# Nanobody changes against an IS150 InsJ-like protein

The target is the insertion element IS150 protein InsJ-like helix-turn-helix domain-containing protein from an unclassified Lactococcus.

Target sequence: MRSFLMVKYSYELKRQVIQDYLEGLGGYKKLAQKYGLPTKSIILQWLNVYEYYGFEGLKRKRKKRTYSREFKLNAVEYYLSKDISYCEAANQLDIDAPTLLTAWVLKYNKYGTNAFRNNGKRQL

Starting nanobody, numbered sequentially along the chain: QVQLQESGGGLVQAGGSLRLSCAASAANISSYNMGWYRQAPGKERAAAAAAFRGGHTHAADSVKGRFTISRDNAKNTVYLQMNSLKPEDTAVYYCAAGRLTRDDGAYWGQGTQVTVSS

Computed backbone of the complex, before any changes:
């Protein structure tokens, strides 16, 4: 089956839900019920993206960006040296999603400066 | 935490303009979504305009084209330019920092009265 327009939720649905929320037409629970969403936390995820990237951030991306080991290390060090959120750091560093930075920080906390090494020894 | 102080409210005739200012202290506004909310007598507080951390803005349909929100990070101040004012714009206007579409976890100013006479 092909779902290239409806991977999970369409841009048009996300846009309408966000617009209703911004206009005060309901809270997370009421809007989740109105639009048939399984949980209200989905709306929170969309709002977090919207706050940093506007409606453009809710659209499906055509290409998946890759990041070098050095870029990831620098991004983690930048985040840890600042008193800012993951969302703000991702925006400042042009990282596609805050969850990428979250994952990198977790890996760095576990492996230190050996996080993201590709020589096969860093994971052990 | 961030402290917010509104100014610039007052009495104005319909069709007139006002510019509200919101001076922030104790934190940089660059770290927050900033917004203006208003509460008319007997009504719930409603969002009027927001300036999100990503640089984009939103205005409620009732004020779109008439109200423009802006921020000046160097002065740590947010503005609301209100043009073509109508009697139904009469309300207390509040500046907020945080999540601008809900007041959950937001920091609020004390408000400034705007009264538009016909």
């Amino acid at each position: 089956m092909r779902s290239f327009l409806m991977v999970k939720y369409s841009y048009e649905l996300k846009r309408q839900v966000i617009q209703d929320y911004l206009e005060g037409l309901g809270g997370y629970k009421k809007l989740a019920q109105k639009y048939g969403l399984p949980t209200k936390s989905i709306i929170l995820q969309w709002l977090n993206v919207y706050e940093y990237y506007g409606f453009e951030g809710l659209k499906r991306k055509r290409k998946k960006r890759t990041y070098s080991r050095e870029f990831k290390l620098n991004a983690v060090e930048y985040y840890l040296s600042k008193d800012i959120s993951y969302c703000e750091a991702a925006n400042q560093l042009d990282i596609d999603a805050p969850t990428l930075l979250t994952a990198w920080v977790l890996k760095y906390n576990k492996y230190g400066t050996n996080a993201f090494r590709n020589n096969g020894k860093r994971q052990l | 935490q961030v402290q917010l102080q509104e100014s610039g409210g007052g009495l104005v005739q319909a069709g007139g303009s006002l510019r509200l200012s919101c001076a922030a202290s104790a934190a940089n506004i660059s770290s927050y979504n900033m917004g203006w909310y208003r509460q008319a007598p007997g009504k719930e507080r409603a969002a009027a305009a927001a300036a999100f951390r990503g640089g984009h803005t939103h205005a409620a349909d009732s004020v779109k084209g008439r109200f423009t929100i802006s921020r000046d990070n160097a002065k740590n101040t947010v503005y609301l330019q209100m043009n073509s004012l109508k009697p139904e714009d009469t309300a207390v206007y509040y500046c907020a920092a945080g999540r601008l579409t809900r007041d959950d976890g937001a920091y609020w100013g004390q408000g400034t009265q705007v009264t538009v006479s016909s």

The structures and the direction of each binding change are computed predictions, unconfirmed by measurement.

## N33T, R53K and G105P

The first mutant changes one residue in each binder loop: N33T in CDR1, R53K in CDR2 and G105P in CDR3. The starting nanobody cannot be placed reliably on the target, so the old residues have no assignable contacts.

Predicted binding is stronger, and this becomes the working design. T33 hydrogen-bonds to target E51, K53 lies against target E51 and Y52, and P105 makes no lasting contact. The contacts around E51 may anchor the binder, though no single change can be credited.

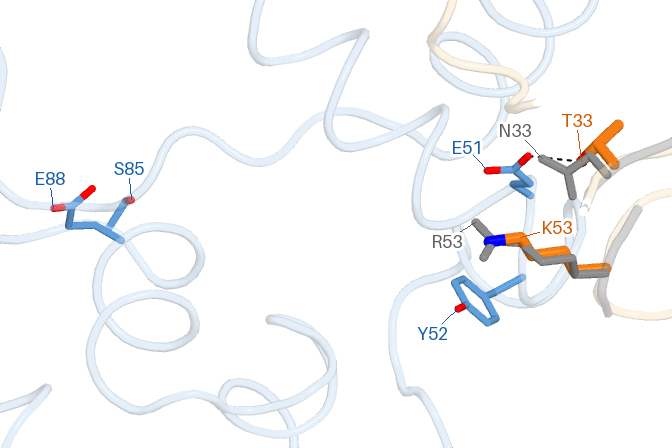
R53K and N33T near target E51 and Y52, with old side chains gray, new ones orange and target residues blue. These views use one predicted model apiece and draw its polar contacts as dashes; some don't hold up in repeat predictions, and the text doesn't count them.

## G54N and L100R

Binder G54 shares a backbone-to-backbone hydrogen bond with target E51. L100 nestles among target Y21, L47, Y50 and E51, with backbone hydrogen bonds to Y21 and E51.

Together, G54N and L100R are predicted to diminish binding greatly, and both are dropped. No dependable binding mode remains. Arginine may suit the largely hydrophobic patch poorly, or asparagine may disturb the close backbone approach.

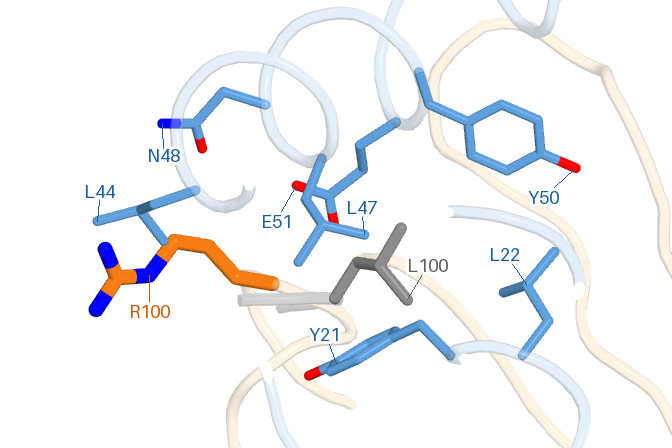
L100R overlaid on the earlier pose, among target Y21, L47, Y50 and E51.

## G54N and T57Y

Here G54N is paired with T57Y in CDR2. The glycine bonds to the backbone of target E51, while T57 only grazes target Y50.

The predicted effect is strongly negative, so the working design stands. The complex is too uncertain to assign contacts. G54N, shared with the previous mutant, is the natural suspect, but the bulky tyrosine could also contribute.

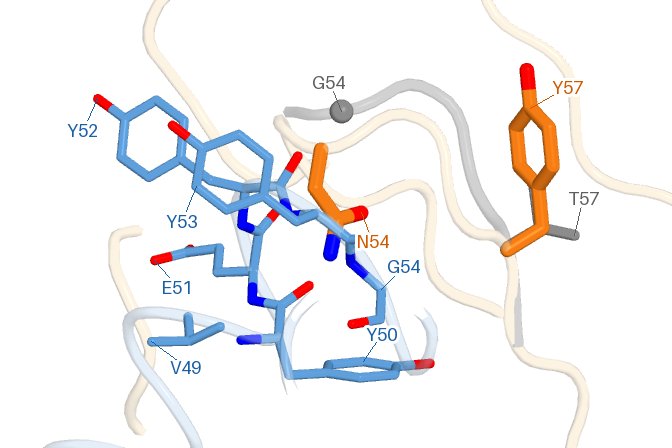
G54N and T57Y overlaid on the earlier pose, beside target V49 through G54.

## G54P

G54P alone replaces the binder glycine that pairs with the backbone of target E51.

Predicted binding is weaker, and glycine stays. This mutant also lacks a reliable placement. Proline has no backbone NH and restricts the loop's shape. Taken with the asparagine mutants, the result suggests that this position needs glycine's small size or conformational freedom.

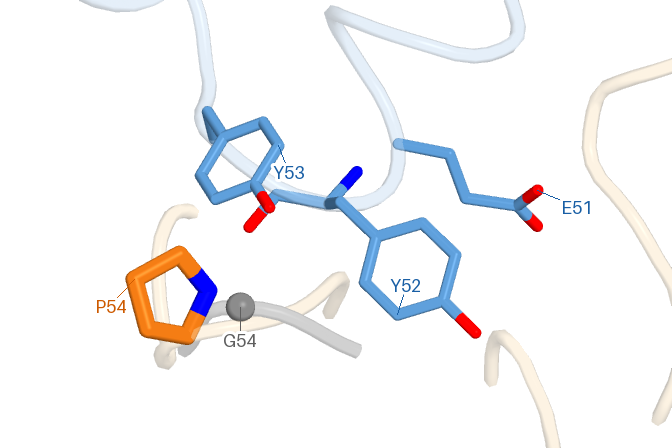
G54P overlaid on the earlier pose, near target E51, Y52 and Y53.

## H58W

H58W enlarges a CDR2 residue that rests against target L22 and hydrogen-bonds to target E23.

The change is predicted to boost binding and joins the working design. W58 gives up the hydrogen bond but lies across both L22 and E23. Its broad indole ring probably buries enough nonpolar surface to outweigh that loss.

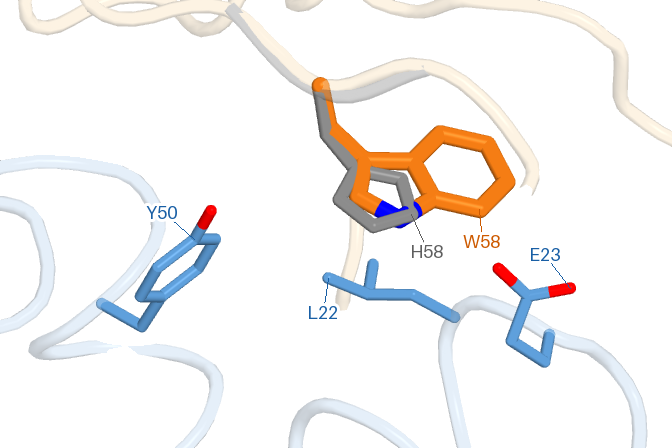
H58W near target L22, E23 and Y50, with the old binder overlaid on the new pose.

## S30D and F52N

S30D alters a CDR1 residue with no persistent target contact. F52N replaces a CDR2 ring that sits against target L22, Y50 and E51.

Predicted binding is much weaker, and neither change is kept. The binder no longer has a well-defined position. Losing the phenyl ring's hydrophobic contact is the likelier cause, although the added charge at position 30 is not tested separately.

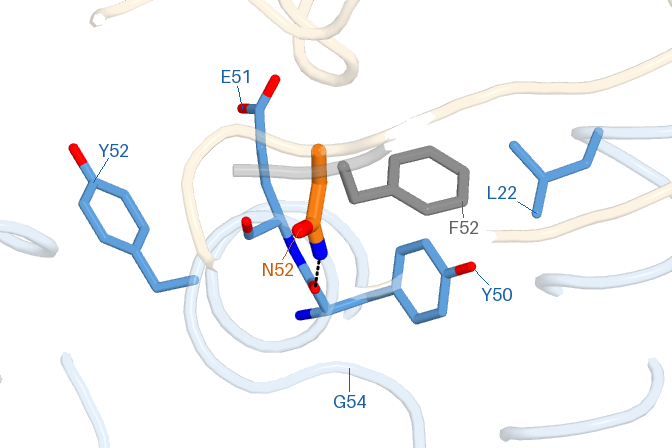
F52N beside target L22, Y50 and E51.

## R102T and D103G

R102T and D103G remove two charges from CDR3. Both old residues brush target Y21, and R102 also just reaches target Y28.

The predicted effect is positive, and the pair is carried forward. T102 keeps a faint contact with Y28, while G103 gains a backbone hydrogen bond to Y21. Smaller residues may let the loop's main chain settle closer to the target.

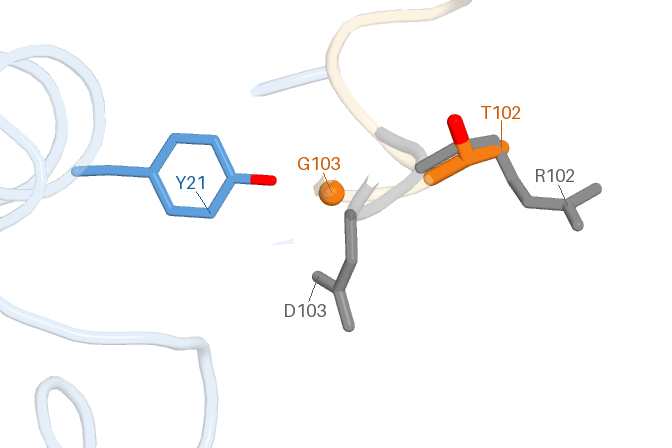
R102T and D103G beside target Y21.

## W58L

W58L puts an aliphatic side chain where the binder's tryptophan covers target L22 and E23.

This is predicted to diminish binding sharply, so W58 remains. L58 reaches only L22. Binder H56 gains contact with target Y52, but hydrogen bonds from binder K53 to target Y52 and from binder D61 to target E23 disappear, as does the close approach of those two acids. Hydrophobicity alone seems insufficient here, and the large ring may help seat the whole interface.

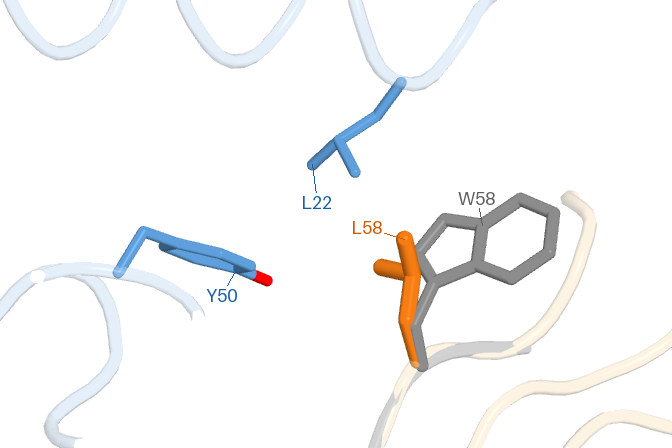
W58L near target L22 and Y50, with the old binder overlaid on the new pose.

## F52H and K53R

This mutant combines F52H with K53R, a return to the starting arginine. Binder F52 contacts target L22, Y50 and E51, while K53 lies along target E51 and Y52 and hydrogen-bonds to the latter.

Predicted binding is weaker, and the pair is set aside. H52 touches and hydrogen-bonds to Y50 but loses L22 and E51, whereas R53 preserves lysine's contacts. Elsewhere, binder R99 loses its hydrogen bond to target N48 and its packing against E51, binder K64 nears the like-charged target R15, and binder W58 gains a hydrogen bond to target Q19. Poorer coverage by the smaller, more polar histidine is a plausible cause, though it is not isolated.

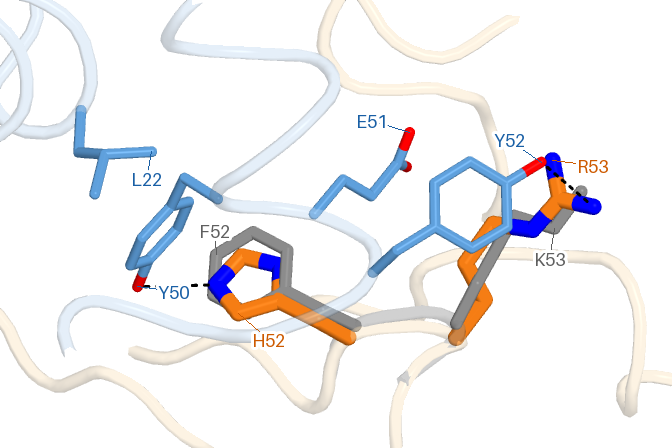
F52H and K53R with target L22, Y50, E51 and Y52.

## F52Y

F52Y adds a hydroxyl to the binder ring lodged against target L22, Y50 and E51.

The predicted effect is large and negative, and phenylalanine is retained. With no trustworthy model of the complex, contacts cannot explain the result. The site may lack room for the hydroxyl, or a partner to satisfy it once buried.

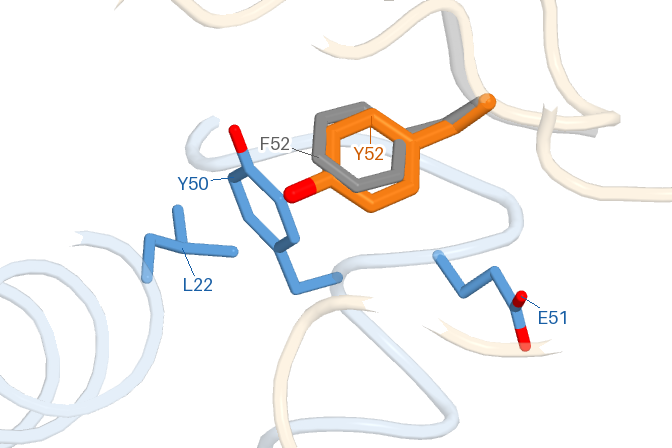
F52Y overlaid on the earlier pose, against target L22, Y50 and E51.

## L100V and T101D

L100V shortens a CDR3 side chain that touches target Y21, L22, L47, Y50 and E51. T101D puts a charge where threonine meets target L44, L47 and N48 and makes a backbone hydrogen bond to target Y28.

Predicted binding is far weaker, leaving the working design as it is. The mutant finds no convincing fit. Valine may be too short for this hydrophobic surface, and aspartate would be costly to bury beside leucines.

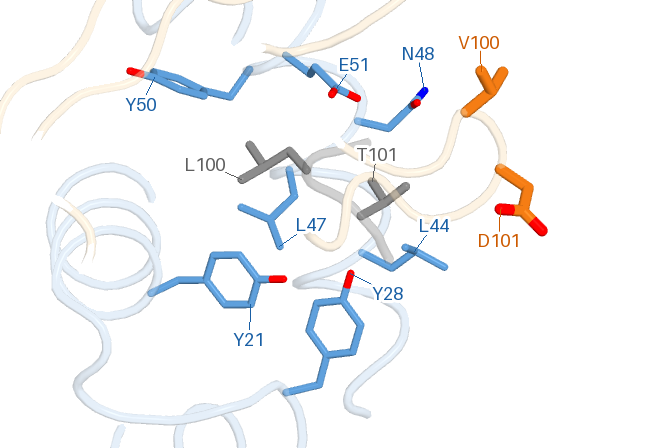
L100V and T101D overlaid on the earlier pose, near target Y21, L44, L47 and N48.

## K53H and H56I

K53H replaces the binder lysine lying on target E51 and Y52. H56I replaces a histidine that contacts target Y50, E51 and G54 and hydrogen-bonds to the target backbone at Y50 and G54.

The pair is predicted to diminish binding substantially and is discarded. H53 hydrogen-bonds to E51, and I56 spreads over target Y50 through G54, but its side chain cannot form hydrogen bonds. Binder T33 and G54 also lose their bonds to target E51, as does binder R99 to target N48. Wider contact apparently cannot replace this polar network.

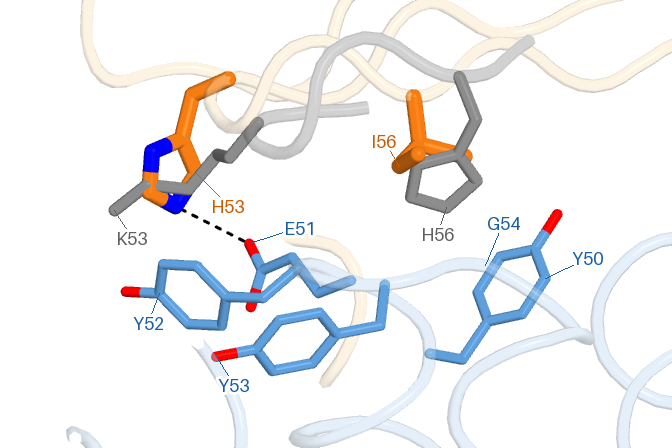
K53H and H56I along target Y50 through G54.

## R99G and D104G

R99G and D104G strip two side chains from CDR3. R99 lies against target E51, forms a salt bridge with it and hydrogen-bonds to target N48. D104 has no consistent target partner.

Predicted binding is stronger, and both glycines enter the working design. G99 only skims E51, and G104 lightly meets target Y21. Binder L100 and G103 gain backbone hydrogen bonds to target Y28, while L100 leaves Y21 and binder K53 loses its bond to target Y52. The loop seems to reseat toward Y28, which may more than repay the lost salt bridge.

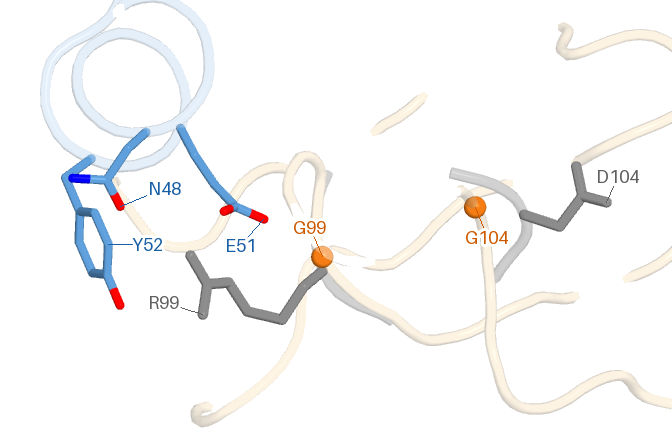
R99G and D104G with target N48, E51 and Y52.

## G104N

G104N adds a polar side chain at a binder position in only glancing contact with target Y21.

The predicted effect is strongly negative, so G104 stays. The binding mode becomes uncertain, which so slight a contact does not explain. Since earlier designs accommodate aspartate here, glycine may matter specifically for the reseated loop.

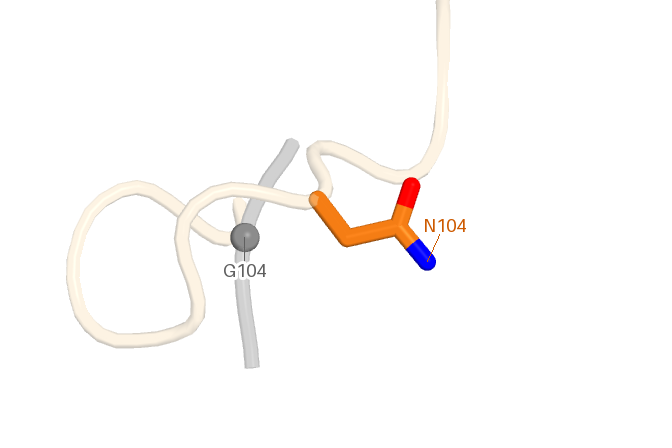
G104N overlaid on the earlier pose, with no target residue close enough to draw.

## W58N and G99T

W58N replaces the binder ring spanning target L22 and E23, and G99T enlarges a residue that just skims target E51.

Predicted binding is much weaker, and neither change is adopted. N58 only brushes target L22 and Y50, and T99 remains marginal at E51. Binder D61 loses its backbone bond to target E23, and binder T101 loses target L44. The resemblance to W58L points to the missing indole, although threonine may also distort CDR3.

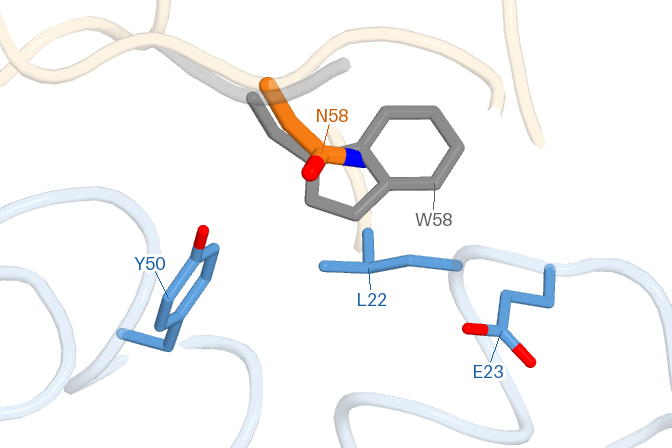
W58N near target L22, E23 and Y50.

## The final design and what the target favors

The best design carries N33T, R53K, H58W, R99G, R102T, D103G, D104G and G105P. Its predicted binding is far stronger than that of the starting nanobody, and its interface is modelled with confidence.

Final sequence: QVQLQESGGGLVQAGGSLRLSCAASAANISSYTMGWYRQAPGKERAAAAAAFKGGHTWAADSVKGRFTISRDNAKNTVYLQMNSLKPEDTAVYYCAAGGLTTGGPAYWGQGTQVTVSS

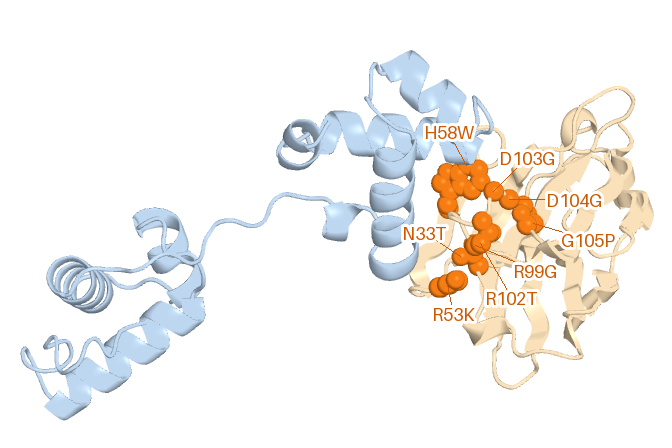
The final complex, with the target pale blue, the binder pale orange and side chains that differ from the start as orange spheres.

The predictions favor a binder that surrounds target Y50, E51 and Y52 with well-placed hydrogen bonds and close packing. Binder T33 and the backbone of binder G54 bond to E51, H56 bonds to the neighboring target backbone, and K53 lies alongside. Nonpolar contact comes from phenylalanine at binder position 52 and tryptophan at 58, both on target L22, with framework D61 adding a backbone bond to target E23.

In CDR3, the predictions favor L100 and an uncharged T101 against the target helix bearing L44, L47 and N48, flanked by small residues that appear to let the backbone reach target Y28. They disfavor polar replacements for binder F52, smaller residues at 58, and the tested replacements for glycine at 54 and, in the final loop, 104. Charge at binder positions 100 or 101 and loss of H56 also look unfavorable, though that evidence comes only from paired changes.